# Substitutions in an antibody Fv against SdhE

The target is the FAD assembly factor SdhE from Alphaproteobacteria.

Target sequence: MKTIHKKLLYQSCYIGSKENDLIFGGFAKRYLQVLTQKELELYQDLLSHSDGDLYRWVTRAQPFPHKYQGRLSQLLIEYSLEIGVS

Starting Fv, numbered sequentially along each chain: VH: QVQLVQSGGEVKKPGASVKVSCKASGYTLTNYYTSWVRQAPGQGLEWMGWIDPNSDAEKYAQKVQGRVSMTIDTHTSTANMELRSLRSDDTAVYYCAKGRWGVSSGLPDLGIDVWGQGTTVTVSS VL: DVVMTQSPLSLPVTLGQPASISCRSSQSLVIGKTNHYLSWFQQRPGQSPRRLIYKGSTRDSGVPDRFSGSGSGTDFTLKISRVEAEDVGVYYCMQTLGAAYTFGGGTKVEIK

In silico complex, binder last:
């Protein structure tokens, strides 16, 4: 496992709320290895945002900022839908 | 409605480069992935790569990595694929194809849904 | 890269009879219960490929209901319930879970 994957997995599991730790932690465990290097960089940047923003985006209460819209955000949304977080 | 129209066929010598163009209509090119797929005579489909003009993410197949460039011209709604250092085994029909995800779509998958008509590239001495 | 293996390579069928095409991946293409990262394509002679099935089992718009997709994990199947003359062509599965998409080798369906 690459060092960047270990870092992002850890960060994803400890975002700060129970809901986000489940969504992002579960996503990271299953999807990090299928992301491109650019997508990993985008994900790292995404995780720098507040807990509230992350929750609103991944649950589609608000659209992701344009810079994140693409395969990464689509996979995040699909995972959120799979685990039943609206 | 949704349509991808590709540039005409080309004959090239080994070592040259080729650029295949793909004009999109009926959708906004920057809201979707564009994939490139090729098919050598009598052979199966071979995925070459995709480009996402929105996130700047891209991925190329290992077999063509380093020899291929994919670009989007938003002004002309045109996707371009350039393959350099051509070899005879690059002889194929090259397809552009629209990705499935969209910024406004509810539950799109990431698949390829619409294909261009194909562009035949022949590499021969 | 995820390796996709199709069988059979050639499938001669009798008009009106069922056909079944198998696709196996080197790793699971399913995340959770419903996220299936597999599509099926048909390429008729001399034509561009056409998508038939996406998300493992969802028929694309305009695809006849005699086509159905099934499977989970690493094993997927495309079925044609009653083969018609227009179904002649080569069928491909494709995975989209990996960033590098990969096709199966294809299955040629022909009328015997």

All structures and binding effects here are predictions, and experiments might show otherwise.

## Step 1: light V30L and L97F

Light V30L with L97F is predicted to boost binding. In CDR-L3, Phe97 keeps leucine's backbone hydrogen bond to target Arg71 and adds packing against target Arg30, Tyr31 and Val34. The larger ring plausibly fills a surface that leucine cannot reach.

In CDR-L1, the backbones of Leu30 and Ser28 gain bonds to target Arg30. Light Ile31 shifts its packing from target Arg30 and Tyr31 to Glu78 and Glu82, while light Asn35 loses its bond to target Glu78. Both substitutions carry forward and share the credit.

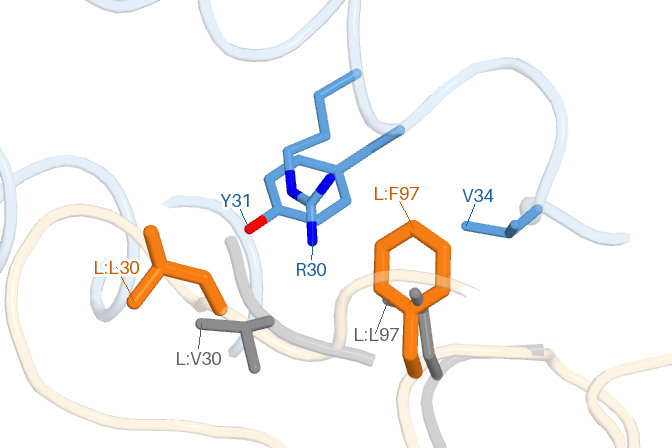
Light L97F and V30L, with old side chains gray, new ones orange, and target Arg30, Tyr31 and Val34 blue. Each close-up shows one of several predicted models, with close polar atoms joined by dashes; the text counts only contacts that most of the models share.

## Step 2: heavy N31R and D109Y, light K33R and F97Y

These four substitutions are expected to hurt badly. In the running best, light Phe97 lies against target Tyr31 and Val34, light Lys33 meets target Glu82 and Ile83, heavy Asp109 bonds through its backbone to target Glu78, and heavy Asn31 grazes target His66. The variant cannot be placed reliably, so the cause is unclear.

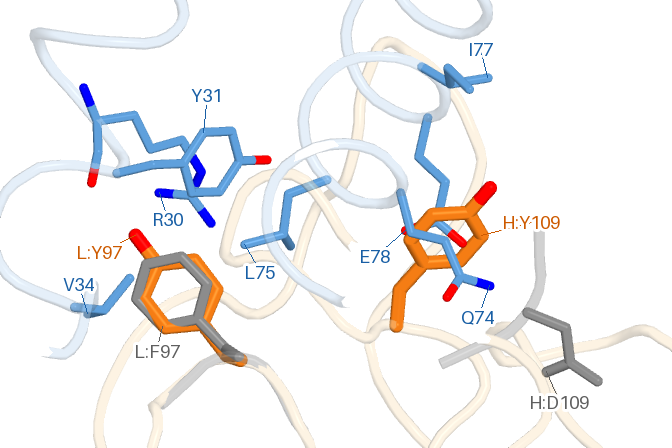
Light F97Y and heavy D109Y overlaid on the earlier pose, with target Tyr31, Val34, Gln74 and Glu78.

## Step 3: heavy S105G

With heavy S105G, the modelled interface improves. Neither residue at this CDR-H3 position holds a lasting contact with the target, so contacts do not explain the gain. Glycine may allow a loop shape that serine disfavors. It is kept.

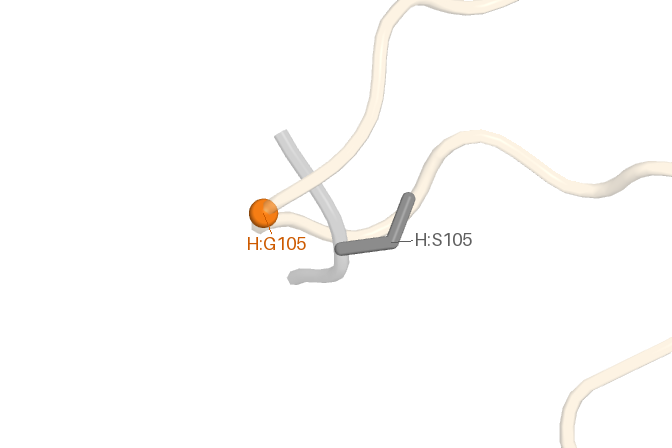
Heavy S105G, with no target residue near enough to draw.

## Step 4: heavy D56K, A57K and L110D

Heavy D56K, A57K and L110D are predicted to diminish binding sharply, leaving no dependable pose. The CDR-H2 lysines replace residues touching target Lys38 and could repel it. In CDR-H3, aspartate puts a charge where leucine rests on target Gln74 and Leu75. Either could be costly.

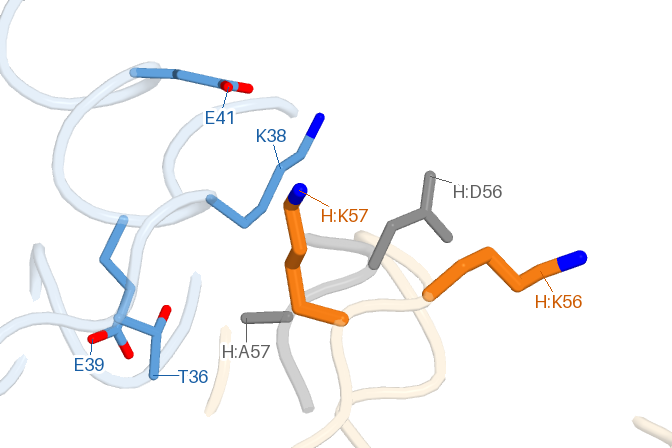
Heavy A57K and D56K overlaid on the earlier pose, near target Thr36, Lys38 and Glu39.

## Step 5: heavy N54H, A57S and L110I

The design with heavy N54H, A57S and L110I is predicted to bind more tightly. In CDR-H2, Asn54 hydrogen-bonds to target His66 and Gln69, whereas His54 packs against both and still bonds to Gln69. Heavy Ser57 only brushes target Lys38, and heavy Ile110 preserves the packing on target Gln74 and Leu75.

Heavy Tyr33 gains a bond and packing at target Arg71, while heavy Trp50, Trp101 and Val103 lose some packing. Histidine's broader, still polar ring may contribute, but it is not tested alone. All three join the running best.

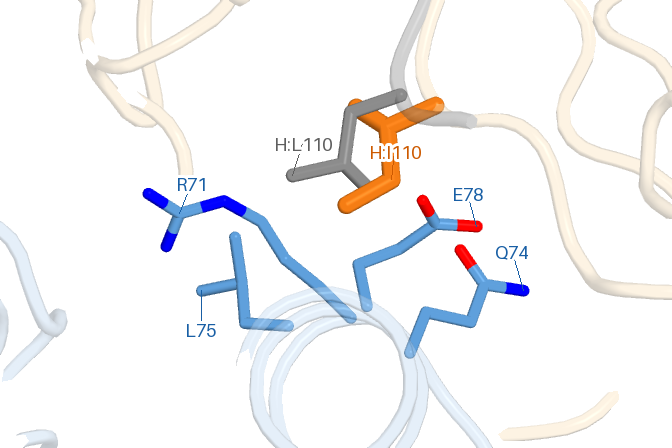
Heavy L110I among target Arg71, Gln74, Leu75 and Glu78.

## Step 6: heavy G102D, P108K and D109G, light T58N

This combination is predicted to be helpful. In CDR-H3, Lys108 gives up proline's contact with target Ile77, and Gly109 now skims target Gln74 and Glu78. Heavy Asp102 and light Asn58, like their predecessors, make no stable target contact.

The heavy Arg100 backbone gains a bond to target Gln74. Target Glu78 trades a salt bridge with light Lys55 for a hydrogen bond with light Tyr37. Perhaps CDR-H3 settles better without a rigid proline and an acid near that glutamate. All four carry forward.

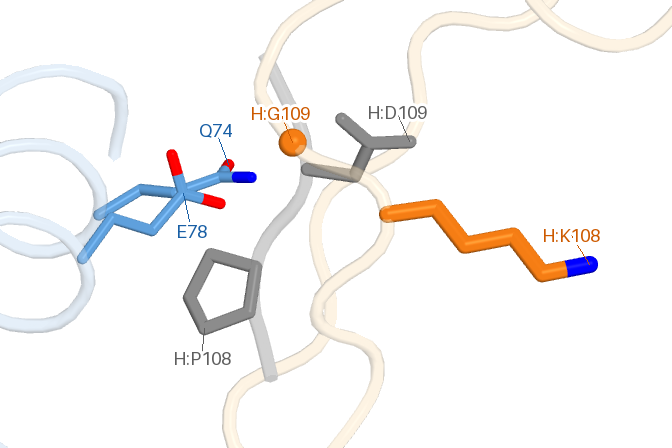
Heavy P108K and D109G near target Gln74 and Glu78, with the old binder overlaid on the new pose.

## Step 7: heavy W50E and H54Y

Heavy W50E with H54Y is predicted to be very harmful, and the bound arrangement is uncertain. In CDR-H2, Trp50 only grazes target Arg71 but may support the binder's loops. Tyrosine may also be too large where heavy His54 fits against target His66 and Gln69.

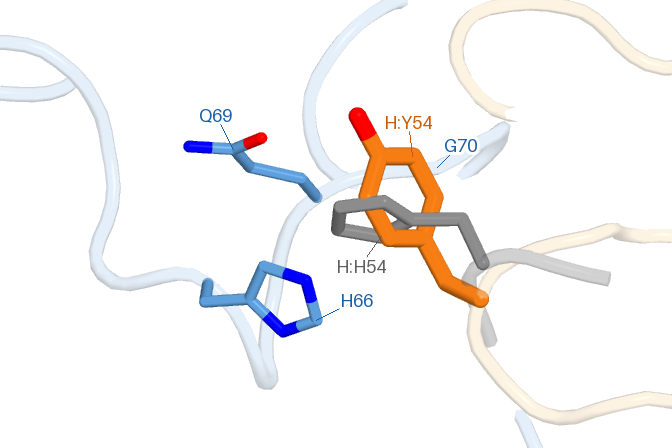
Heavy H54Y overlaid on the earlier pose, beside target His66, Gln69 and Gly70.

## Step 8: heavy L107W, light F97E

Heavy L107W with light F97E is expected to hurt greatly. No trustworthy pose emerges, but glutamate seems a poor replacement for a ring lying on target Tyr31 and Val34. Tryptophan also adds bulk in CDR-H3, where leucine lightly meets target Arg60 and Leu81.

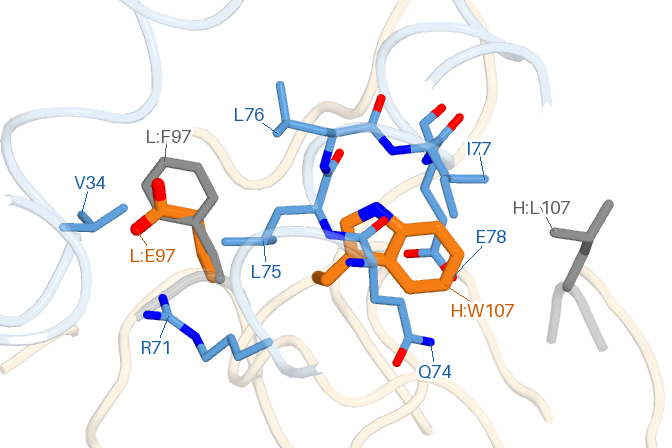
Light F97E and heavy L107W overlaid on the earlier pose, with target Val34, Arg71, Gln74 and Ile77.

## Step 9: heavy V103I, light L29I, L30E and K33R

With these substitutions, the modelled interface deteriorates markedly. Heavy Ile103 packs against target Phe64, Gln69 and Ile77, whereas valine merely brushes target Arg60. Light Glu30 and Arg33 retain their backbone bonds, and heavy Glu58 gains a salt bridge to target Lys38.

However, light Ser28 and Ile29 lose touch with target Arg30. Light Ile31 swaps its bond to target Tyr31 and packing on Glu78 for packing on Tyr31 and Tyr79. A disturbed CDR-L1 may outweigh the added contacts.

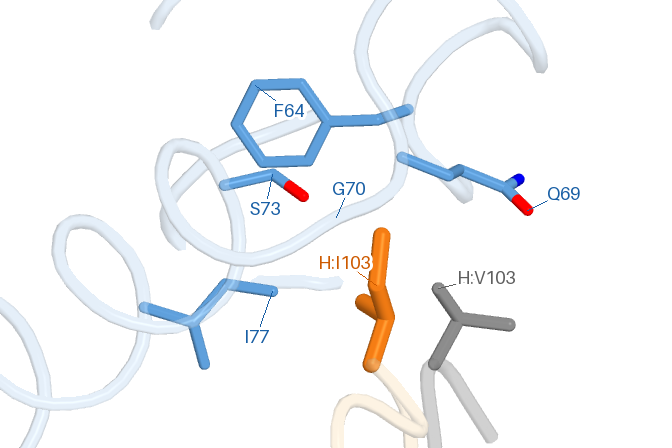
Heavy V103I beside target Phe64, Gln69 and Ile77.

## Step 10: heavy G109R, light S28R, T34A and Y37D

This variant is predicted to bind far more weakly, and its placement is unresolved. Light Tyr37 lies against target Tyr31, Leu75 and Glu78 and bonds to that glutamate, which aspartate could repel. The others may matter too: light Ser28 and Thr34 supply backbone bonds, and heavy Arg109 adds bulk near target Gln74.

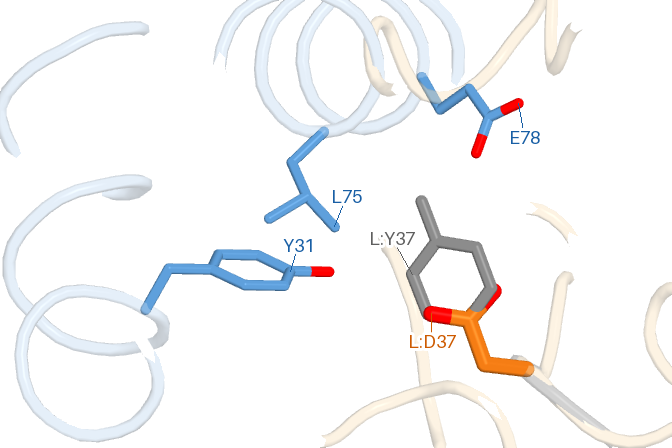
Light Y37D overlaid on the earlier pose, with target Tyr31, Leu75 and Glu78.

## Step 11: heavy S55D, light I31L, N35Y and F97L

Together these are predicted to diminish binding greatly. Restoring light Leu97 removes the packing on target Arg30, Tyr31 and Val34, and light Ser28 and Leu30 lose their bonds to target Arg30. Light Leu31 drops the backbone bond to target Tyr31, and light Tyr35 lacks asparagine's side-chain bond to target Glu82.

Heavy Asp55 stays peripheral, while heavy Ile110 replaces Arg100 in bonding to target Gln74. The light-chain losses are the likelier cause.

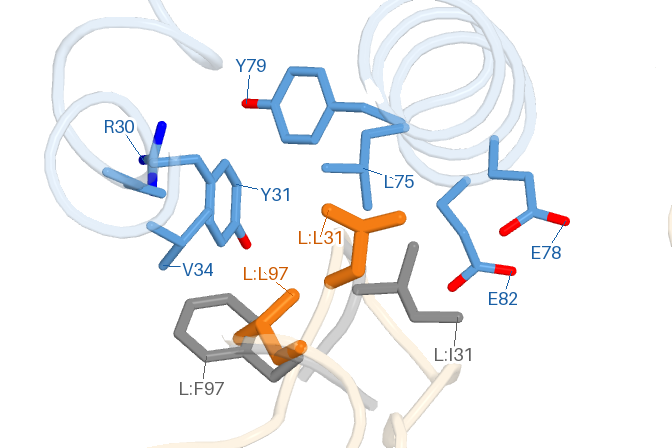
Light I31L and F97L with target Arg30, Tyr31, Val34, Glu78 and Tyr79.

## Step 12: heavy W50N, light S28Q

Heavy W50N with light S28Q is predicted to be strongly harmful and yields no reliable complex. The old contacts explain little: heavy Trp50 hardly reaches target Arg71, and light Ser28 binds target Arg30 through its backbone. An effect on loop shape is possible.

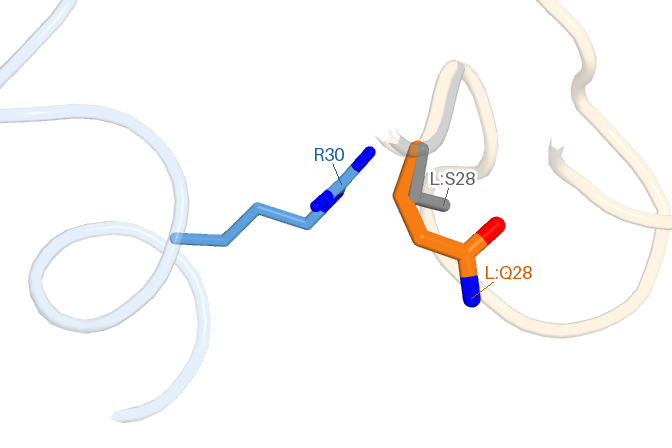
Light S28Q overlaid on the earlier pose, near target Arg30.

## Step 13: heavy W50Y, light S28P, L30V and F97S

This set is expected to hurt severely, with no clear binding pose. Light Ser97 is probably too small to cover target Tyr31 and Val34. Light Pro28 and Val30 could distort the backbone that holds target Arg30. The effect of the smaller ring at heavy position 50 cannot be separated.

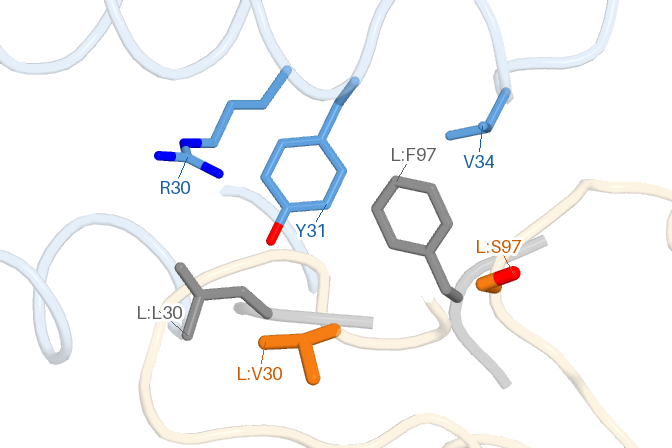
Light F97S and L30V beside target Arg30, Tyr31 and Val34.

## Step 14: heavy R100A, light S28R and L29F

With heavy R100A and light S28R and L29F, the Fv is predicted to bind much more weakly. Its new contacts are uncertain. Light Arg28 could repel target Arg30, and light Phe29 could crowd CDR-L1. Heavy Arg100 bonds to target Gln74 through its backbone, so any cost from alanine may be indirect.

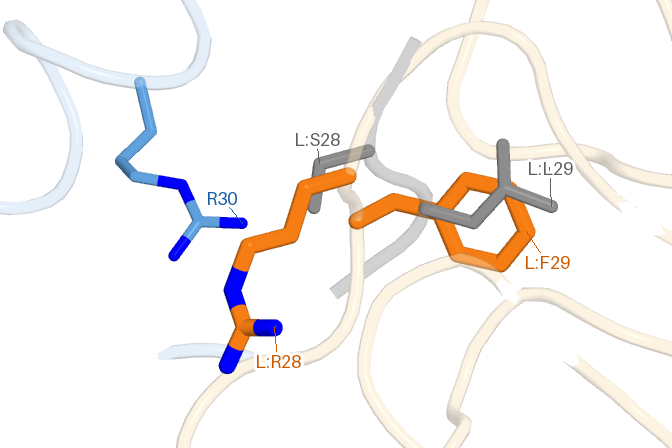
Light L29F and S28R near target Arg30.

## Step 15: light I31L and K33Y

Light I31L with K33Y is predicted to diminish binding steeply, and no convincing pose results. In the running best, both positions make backbone bonds, to target Tyr31 and Glu82 respectively, and light Ile31 packs against target Glu78 and Glu82. Altered branching or an added ring might reshape this closely engaged loop.

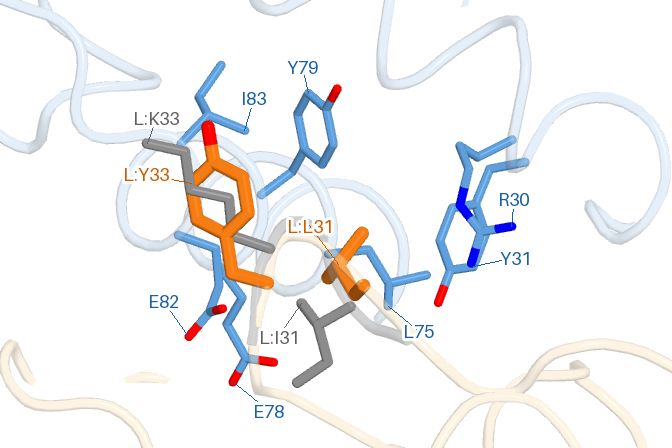
Light I31L and K33Y with target Tyr31, Glu78, Glu82 and Ile83.

## Step 16: heavy S55N, light L30R and A99V

Heavy S55N with light L30R and A99V is expected to hurt considerably, leaving the complex ill-defined. Light Arg30 would put a positive charge beside the target's own Arg30. The others enlarge small residues: heavy Ser55 near target Lys38 and Gln69, and light Ala99 near target Val34, Thr36 and Arg71. Repulsion and crowding are both plausible.

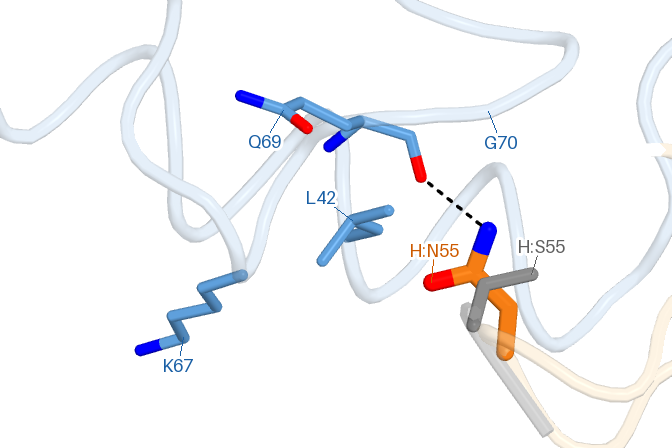
Heavy S55N near target Leu42, Lys67, Gln69 and Gly70.

## The final design

The overall best comes from step 6. It carries heavy N54H, A57S, G102D, S105G, P108K, D109G and L110I, with light V30L, T58N and L97F. Its interface is confidently modelled, and it is predicted to bind far more tightly than the start.

Final sequence: VH: QVQLVQSGGEVKKPGASVKVSCKASGYTLTNYYTSWVRQAPGQGLEWMGWIDPHSDSEKYAQKVQGRVSMTIDTHTSTANMELRSLRSDDTAVYYCAKGRWDVSGGLKGIGIDVWGQGTTVTVSS VL: DVVMTQSPLSLPVTLGQPASISCRSSQSLLIGKTNHYLSWFQQRPGQSPRRLIYKGSNRDSGVPDRFSGSGSGTDFTLKISRVEAEDVGVYYCMQTFGAAYTFGGGTKVEIK

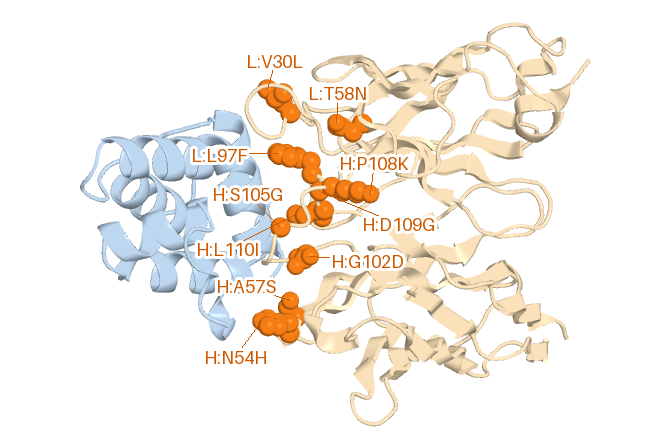
The final complex, with the target pale blue, the binder pale orange and substituted side chains as orange spheres.

## What the predictions favor

On the light chain, the predictions favor a nonpolar ring, Phe97, against target Arg30, Tyr31 and Val34. Light Tyr37 offers both a ring for packing and a hydroxyl for target Glu78. CDR-L1 holds target Arg30, Tyr31 and Glu82 mainly through backbone bonds, aided by the side chains of light Ile31 and Asn35, so its shape appears worth preserving.

On the heavy chain, they favor rings that both pack and hydrogen-bond: Tyr33 at target Arg71, His54 at target His66 and Gln69, and Trp101 at target Gln69, Gly70 and Gln74. Heavy position 110 suits an aliphatic side chain beside target Leu75. Heavy Gly105 is the only gain tested alone.

They disfavor combinations that add positive charge beside target Arg30 or Lys38, put acids on the surface around target Tyr31, Val34 and Leu75, or replace heavy Trp50, light Ser28 or light Phe97. Each caution is an inference from grouped substitutions.